How an antibody Fv might grip a TlpA family reductase, one change at a time

The target is a TlpA family protein disulfide reductase from Pyrinomonadaceae bacterium: MNETNPTTNVAGGKAEPVLNANGGASVKAGSGTSNALPASVMSVEIKALDGGAFKLSDYAGKVVVLDLWATWCPPCRDEIPHLVELSKEYQAQGLEVIGLDVDPLQDDAETVRDFAQEFAINYKIGWAERDLAASLMRGNGSIPQTLVITRDGRVLEHFIGYHPRRTPAKMRQAIEQALKM

The starting antibody Fv, a heavy chain (HC) paired with a light chain (LC): VH: EVQLVESGGALVQPGRSLRLSCAASGFTSHKYEQHWVRQAPGKGLEWVSGIFTTTRRTGYADSVKGRFTISRDNAKNSLYLQVNSLRAEDTALYYCVKIDWDYDPDDDSVFIFSYWGQGTLVTVSS VL: DIVMTQFPLSLPVTPGEPASISCRSSQSRPEFYGKSFLDWYLQKPGQSPQLLIYLAVKRASGVPDRFSGSGSGTDFTLKISRVEAEDVGVYYCMQGGRRFTFGQGTRLEIK

This is the structural model for those sequences.
């Protein structure tokens, strides 16, 4: 039996129209105070797809779109073309898109390299090991998650999930806001 | 109705090769995966190889990597497994598996449909 | 590598009684849409495996509501509220993702 049936009742009529957190919901930073990423997160060494390593602190001064994903994740695959377009469009204005694969045990370097070539990924790729992934995802284990991070390392907006019709406009708006700051 | 029919299994000597085929018919989602799963006589299920339609990405169990090659022919709606350098431990019933994803972005619903063939038997014996 | 461990491996049950099968993953896996990619299959004697539960908690089409799945992280459970004779067979959990990993199987038999 599939999830829906003809007699399934929808939750009460005054519930907020927010779908589940994976449907493109996001959390915005409050005015005047943002949720700064901890120094330990900014300084952790991240294994890069290209064989080296990097830190999030290496991108200070840039707006960072940080994408938490895996090769087998269907909504992650739906999101990636949009991230490629954003990277191309905004890079000259100071945007850096960074993809962190959160499944290093199964998504090895050969797998991720082939995937990146197939999807024409034009942005930095590395892996988020267990502790880093847990810190960035803040107790929500669902992917994809996308953080829009200001030039001074604060999370302006944290997207959970990806909705093809709603998320692109909201993410672009967050990026443009962050670039003006 | 989705139907999967495997063929190509045979009794062969160690070191030989076979080509397994899986013909699919019926309605399909355009977001799906195909896999080979095998079951040695009296044993459990073991994943062998998989392929994703959207990326043509392939994967292999460590026990078969380098010896087996998965492929598909979209025009014939057929999945293949080239099985080379066969060993006695490759003796198994080989199932063709199709996993359809039905994703509704309007309400974030995900449905999975899993289709299995009847299997084709590979016996590797001296 | 991910190892899926099922418990028990053999499960004799009196008809009409409940049954419970556990599946433990050696490592917690990422979720999507708030759900774990953990499926349950039943292989009846002489048949191909059939999907019972997907994404840990969702019943597949045509599966009776006496079957239910639960769990997250590393620990998952399949429950049958009242075992019937047609429920005999081998139950497998399967962790999905880049590759599939099956548990060893649990043989359910009527005593």
């Amino acid at each position: 039996m599939n999830e829906t049936n003809p007699t399934t009742n929808v939750a009460g009529g005054k519930a907020e129209p927010v779908l589940n957190a994976n449907g493109g919901a996001s959390v915005k930073a409050g005015s005047g105070t943002s949720n700064a990423l901890p120094a330990s997160v900014m300084s952790v060494e991240i294994k890069a797809l290209d064989g080296g390593a990097f830190k999030l602190s290496d991108y200070a001064g840039k707006v960072v779109v940080l994408d938490l994903w895996a090769t087998w994740c269907p909504p992650c695959r739906d999101e990636i073309p949009h991230l490629v377009e954003l990277s191309k469009e905004y890079q000259a204005q100071g945007l850096e898109v960074i993809g962190l694969d959160v499944d290093p045990l199964q998504d090895d370097a050969e797998t991720v390299r082939d995937f990146a070539q197939e999807f024409a990924i034009n942005y930095k790729i590395g892996w988020a090991e267990r502790d880093l992934a847990a810190s960035l995802m803040r107790g929500n284990g669902s992917i994809p998650q996308t953080l829009v991070i200001t030039r001074d390392g604060r999370v302006l907006e944290h997207f959970i999930g990806y909705h093809p019709r709603r998320t692109p406009a909201k993410m672009r708006q967050a990026i443009e806001q962050a670039l003006k700051m | 109705e989705v139907q999967l029919v495997e063929s190509g299994g045979a009794l062969v000597q160690p070191g030989r090769s076979l080509r397994l085929s899986c013909a699919a018919s019926g309605f399909t989602s355009h977001k799906y995966e195909q896999h080979w799963v095998r079951q040695a006589p009296g044993k459990g299920l073991e994943w062998v190889s998989g392929i994703f339609t959207t990326t043509r990405r392939t994967g292999y169990a460590d026990s078969v990597k380098g010896r087996f090659t998965i492929s598909r022919d979209n025009a014939k709606n057929s999945l293949y497994l080239q099985v080379n350098s066969l060993r006695a431990e490759d003796t198994a019933l080989y199932y063709c598996v199709k996993i359809d994803w039905d994703y509704d972005p309007d309400d974030d619903s995900v449905f999975i449909f899993s289709y299995w063939g009847q299997g084709t038997l590979v016996t590797v014996s001296s | 590598d991910i190892v899926m461990t099922q418990f028990p491996l053999s499960l004799p049950v009196t008809p009409g009684e409940p049954a419970s099968i556990s599946c433990r993953s050696s490592q917690s896996r990422p979720e999507f849409y708030g759900k774990s990619f953990l499926d349950w299959y039943l292989q009846k004697p002489g048949q191909s495996p059939q999907l019972l539960i997907y994404l840990a908690v969702k019943r597949a089409s045509g599966v009776p509501d006496r079957f239910s799945g639960s769990g997250s992280g590393t620990d998952f459970t399949l429950k049958i509220s009242r075992v019937e004779a047609e429920d005999v067979g081998v139950y497998y959990c399967m962790q999905g993702g880049r590759r599939f990993t099956f548990g060893q199987g649990t043989r359910l038999e009527i005593k």

Where does the antibody sit? It covers the stretch around Trp72, Cys73, Pro74 and Pro75, part of the paired-cysteine motif typical of this thioredoxin-like family, along with nearby loops at 102 to 108, 141 to 143 and 162 to 165 and a helix that includes Glu110, Phe115 and Glu118. The first LC loop lies over Trp72, Val102 and Ile143, while the third HC loop reaches Pro74, His163, Pro164 and Arg165. Residues are numbered sequentially along each chain, not by an antibody scheme. Every structure and every effect described here comes from a prediction model, and none has been tested by experiment. Each variant is compared with the template, meaning the best-ranked design so far.

What happens with the change LC glutamate 31 to glutamine, in the first LC loop? The variant is more likely to bind, by the model, and becomes the template. Glutamate 31 pairs backbone to backbone with the target's Gly141 and Ile143, and its charged side chain has no partner there. Glutamine holds the same backbone pairing and also rests its side chain against Ser142. A likely reason is that a neutral amide suits this polar spot better than an unpaired negative charge, although the whole pose also shifts a little.

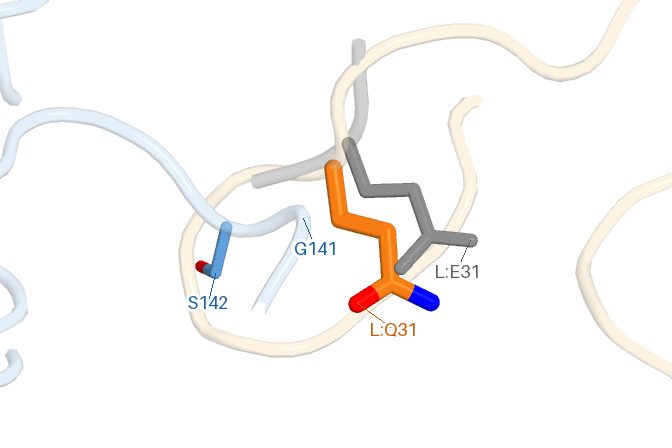
LC glutamate 31 to glutamine, with the old side chain in gray, the new one in orange and the target's Gly141 and Ser142 in blue. Dashes in these pictures mark polar contacts in a single prediction; the text counts only contacts that most of the models share.

What if two changes come together, HC aspartate 107 to asparagine in the third HC loop and LC arginine 98 to glutamate in the third LC loop? This variant scores far below the template, which stays as it is. HC aspartate 107 has no steady contact, and asparagine only grazes the target's Asn22. LC arginine 98 does much more: it lies against Trp72, Gln106 and Thr111 and hydrogen-bonds to the last two. Glutamate loses all of that and sits near the target's Asp107, where two negative charges probably repel. The pair is not separated, so the blame cannot be assigned with certainty, and the salt bridge from HC aspartate 106 to Arg165 disappears as well.

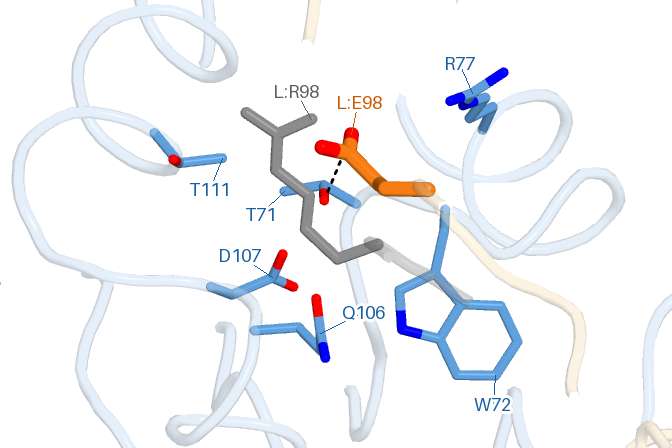
LC arginine 98 to glutamate, drawn with the target's Thr71, Trp72, Arg77, Gln106, Asp107 and Thr111.

How does the first LC loop respond to the change LC proline 30 to methionine? Affinity is expected to fall sharply, and the template stands. Proline 30 nestles against Trp72, Val102 and Ile143, a largely hydrophobic patch. Methionine still touches Trp72 and Val102 but no longer reaches Ile143. Both residues are nonpolar, so the larger side chain may simply fit less well in a space that suits compact proline. The pose moves too, and HC arginine 56 and HC aspartate 108 lose their hydrogen bonds to Glu118 and His163.

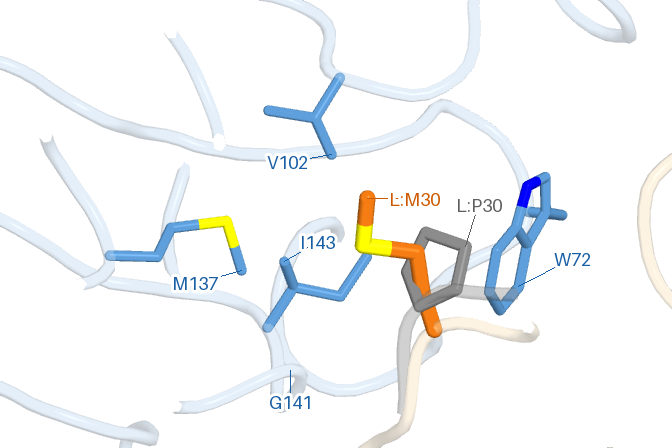
LC proline 30 to methionine, drawn with the target's Trp72, Val102, Met137, Gly141 and Ile143.

What do LC tyrosine 33 to aspartate, in the first LC loop, and LC glycine 97 to asparagine, in the third, do together? The variant is less likely to bind, by the model, so neither change is carried forward. Tyrosine 33 lies on Asn22 and Pro75; aspartate touches Asn20 instead. Asparagine 97 gains contact with Trp72, which glycine only brushes. Swapping an aromatic ring for a small charged group beside a proline is a plausible cost, but the two changes are not tested apart. The pose also rearranges, trading the salt bridge of HC lysine 31 with Asp78 for one between HC arginine 57 and Glu110.

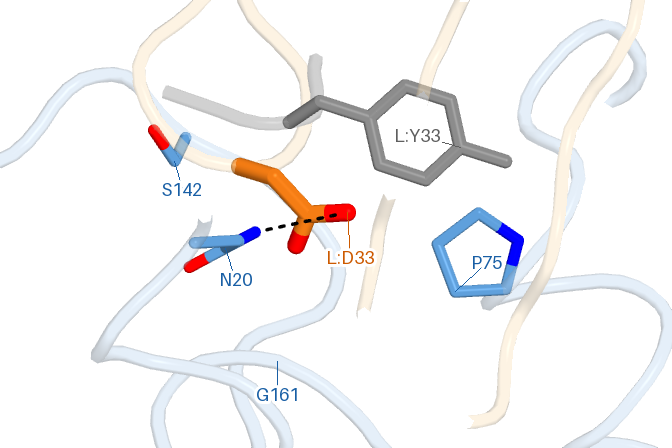
LC tyrosine 33 to aspartate, with the old binder laid onto the new pose and the target's Asn20, Pro75, Ser142 and Gly161 drawn.

Could a positive charge serve at the same proline, with LC proline 30 to lysine? The prediction is far worse than for the template, which remains. Proline's contacts with Trp72 and Ile143 vanish, and lysine merely skims Val102. A long, charged side chain is probably a poor match for this hydrophobic patch. Nearby, LC arginine 29 also gives up its salt bridge with Asp103 and its hydrogen bond to Gln106 as the pose shifts.

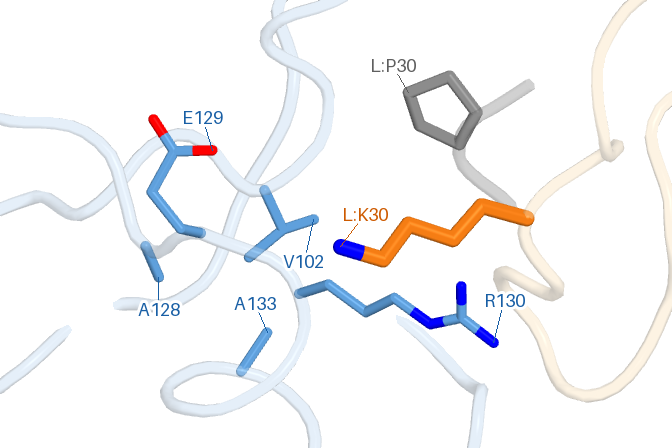
LC proline 30 to lysine, with the old binder laid onto the new pose and the target's Val102, Ala128, Glu129, Arg130 and Ala133 drawn.

What about a position that does not touch the target steadily, HC phenylalanine 52 to tyrosine in the second HC loop? This variant scores above the template and replaces it. Neither phenylalanine nor tyrosine makes a lasting contact, so the effect, if real, is indirect. Around it, HC arginine 57 gains a salt bridge with Glu118 and HC proline 105 moves from Arg165 to Pro164, while HC arginine 56 and HC aspartate 108 lose hydrogen bonds. These exchanges do not clearly explain the gain.

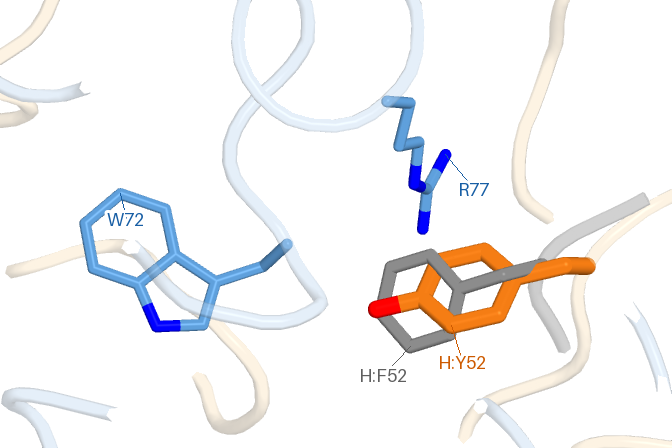
HC phenylalanine 52 to tyrosine, drawn with the target's Trp72 and Arg77.

Would an aromatic ring do well on the hydrophobic patch, with LC proline 30 to phenylalanine? It is expected to reduce affinity strongly, and the template is unchanged. Phenylalanine keeps all of proline's contacts, with Trp72, Val102 and Ile143, and adds Asp103. Local contact therefore does not account for the result. One possible reading is that the ring is too bulky here and pushes the pose aside, since HC tyrosine 103 loses Pro74 and HC proline 105 loses Pro164.

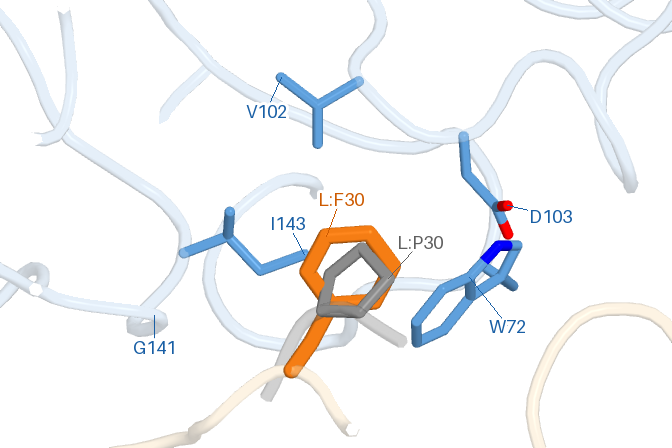
LC proline 30 to phenylalanine, drawn with the target's Trp72, Val102, Asp103, Gly141 and Ile143.

What if two charged residues change at once, HC aspartate 106 to histidine in the third HC loop and LC arginine 29 to serine in the first LC loop? The variant ranks far below the template, and both changes are dropped. In the template, HC aspartate 106 forms a salt bridge with Arg165 and LC arginine 29 forms one with Asp103. Neither replacement can be expected to restore the lost charge pairing fully, which may be why the model no longer settles on a reliable placement. Without one, no new contacts can be read, and the two losses cannot be weighed separately.

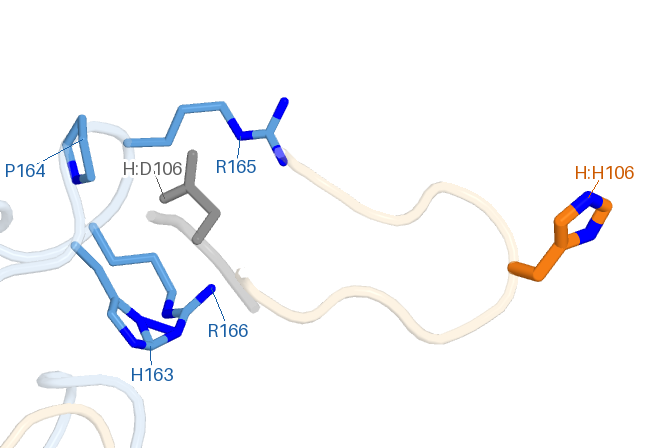
HC aspartate 106 to histidine, with the variant laid onto the earlier design's pose and the target's His163, Pro164, Arg165 and Arg166 drawn.

What does the aromatic ring at the end of the first LC loop contribute, judging by LC phenylalanine 37 to glycine? Without it, the antibody is less likely to bind, by the model, and the template holds. Phenylalanine 37 lies against Trp72; glycine, having no side chain, makes no steady contact. Loss of this aromatic contact is the simplest explanation. LC arginine 98 leans onto Trp72 in the new pose, but HC proline 105 lets go of Pro164.

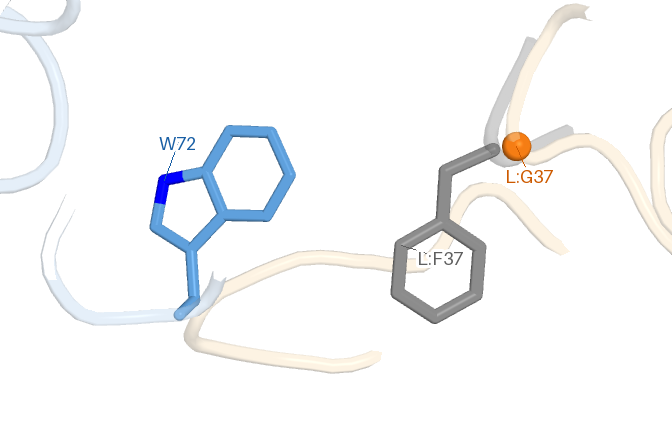
LC phenylalanine 37 to glycine, drawn with the target's Trp72.

Does the third LC loop need its arginine, or will LC arginine 99 to threonine serve? The two score about level, so the template is kept. Arginine 99 hydrogen-bonds to Gln106 through its backbone and rests its side chain on the same residue. Threonine retains the backbone bond and adds a hydrogen bond of its own to Gln106. The smaller polar group probably makes up for the lost packing, though HC arginine 57 also loses its salt bridge with Glu118.

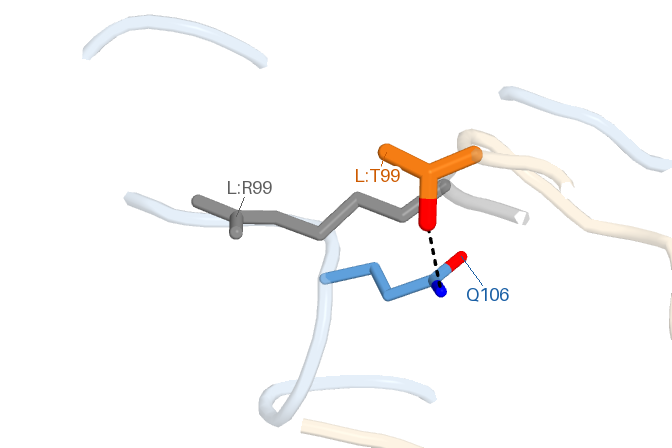
LC arginine 99 to threonine, drawn with the target's Gln106.

How much does side-chain length matter next to Ser142, in the change LC glutamine 31 to asparagine? A great deal, by the model: the variant falls far below the template and is set aside. Asparagine carries the same kind of amide on a shorter side chain. It keeps the backbone pairing with Gly141 and Ile143 but loses contact with Ser142, so reach is the likely difference. The pose shifts as well, and HC tyrosine 103 and HC proline 105 lose Pro74 and Pro164.

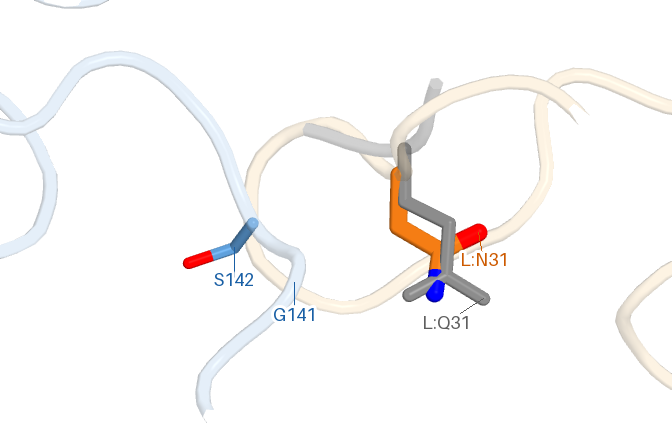
LC glutamine 31 to asparagine, with the old binder laid onto the new pose and the target's Gly141 and Ser142 drawn.

What comes of pairing HC aspartate 108 to glutamate, in the third HC loop, with LC arginine 98 to histidine, in the third LC loop? The pair is expected to enhance affinity, and it becomes the template. HC aspartate 108 hydrogen-bonds through its side chain to the backbone of Gly23; glutamate does the same and, being longer, also packs against that glycine. Histidine 98 preserves arginine's contacts with Gln106 and Thr111. In the second HC loop, threonine 55 now meets Phe119 and arginine 56 meets Glu118, while arginine 57 loses Phe115 and Glu118. The extra contact at Gly23 may help, but the two changes share the credit.

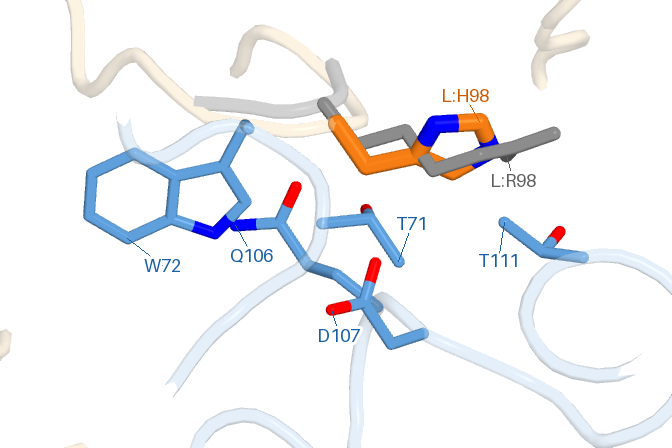
LC arginine 98 to histidine, drawn with the target's Thr71, Trp72, Gln106, Asp107 and Thr111.

Is histidine special there, or does LC histidine 98 to lysine work equally well? The score barely moves, and the template stays. Lysine reproduces every contact of histidine: the backbone hydrogen bond to Gln106, the packing on Gln106 and Thr111, and the hydrogen bond to Thr111. Both are polar side chains that can carry a positive charge, which probably explains why they are interchangeable in the model.

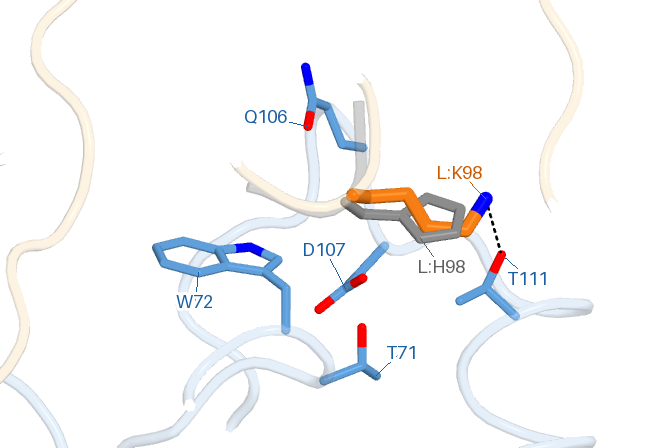
LC histidine 98 to lysine, drawn with the target's Thr71, Trp72, Gln106, Asp107 and Thr111.

Finally, does the third HC loop depend on its large ring, as tested by HC tryptophan 101 to methionine? The variant is practically level with the template, which is retained. Tryptophan 101 packs on Pro74, whereas methionine hardly meets it. Elsewhere, HC arginine 57 regains Phe115 and Glu118 as HC threonine 55 and HC arginine 56 lose their contacts. Those gains may offset the loss, so the Pro74 contact looks less critical than its size suggests.

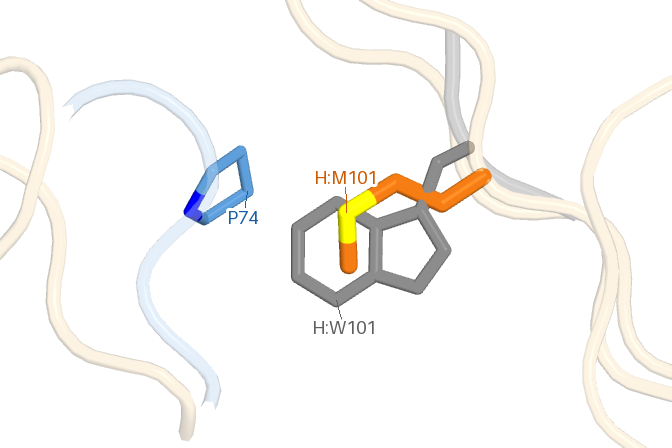
HC tryptophan 101 to methionine, drawn with the target's Pro74.

Which design ranks best overall? It is the template left standing after the last variant, and it differs from the start by HC phenylalanine 52 to tyrosine, HC aspartate 108 to glutamate, LC glutamate 31 to glutamine and LC arginine 98 to histidine. The model places it confidently and ranks it far above the start.

The best-ranked design, heavy chain and light chain: VH: EVQLVESGGALVQPGRSLRLSCAASGFTSHKYEQHWVRQAPGKGLEWVSGIYTTTRRTGYADSVKGRFTISRDNAKNSLYLQVNSLRAEDTALYYCVKIDWDYDPDDESVFIFSYWGQGTLVTVSS VL: DIVMTQFPLSLPVTPGEPASISCRSSQSRPQFYGKSFLDWYLQKPGQSPQLLIYLAVKRASGVPDRFSGSGSGTDFTLKISRVEAEDVGVYYCMQGGHRFTFGQGTRLEIK

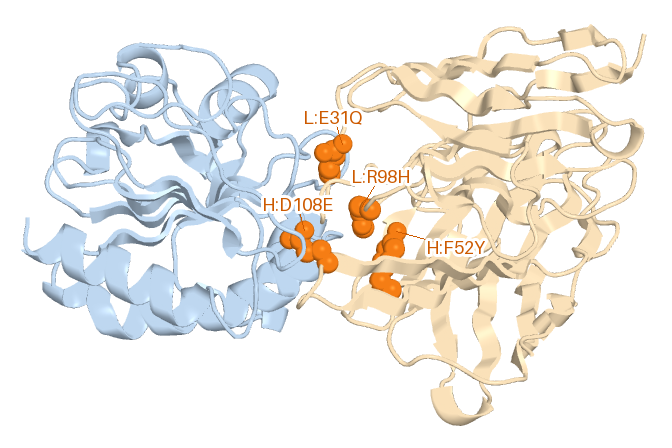
The whole final complex, with the target in pale blue, the binder in pale orange and the side chains that differ from the start as orange spheres.

What, then, does this target want from a binder? The predictions favor a first LC loop fitted closely to Trp72, Val102 and Ile143. Position 30 there wants compact, nonpolar proline: methionine, lysine and phenylalanine all rank far worse, even when contacts survive. Position 31 wants a neutral amide long enough to reach Ser142, so glutamine is preferred to glutamate and, by a wide margin, to asparagine. Position 37 favors an aromatic ring against Trp72, and position 33 probably does too, beside Pro75, though its test included a second change.

In the third LC loop, position 98 accepts arginine, histidine or lysine near Gln106, Asp107 and Thr111, while a negative charge looks like one to avoid, with the caution that glutamate was tried alongside another change. Position 99 is more forgiving. On the charged edges, it seems wise to keep HC aspartate 106 facing Arg165 and LC arginine 29 facing Asp103, although they were only altered together. HC glutamate 108, reaching Gly23, is a reasonable choice whose own share of the gain is unproven. HC tyrosine 52 is favored for reasons the contacts do not show, and HC position 101 tolerates methionine in place of tryptophan.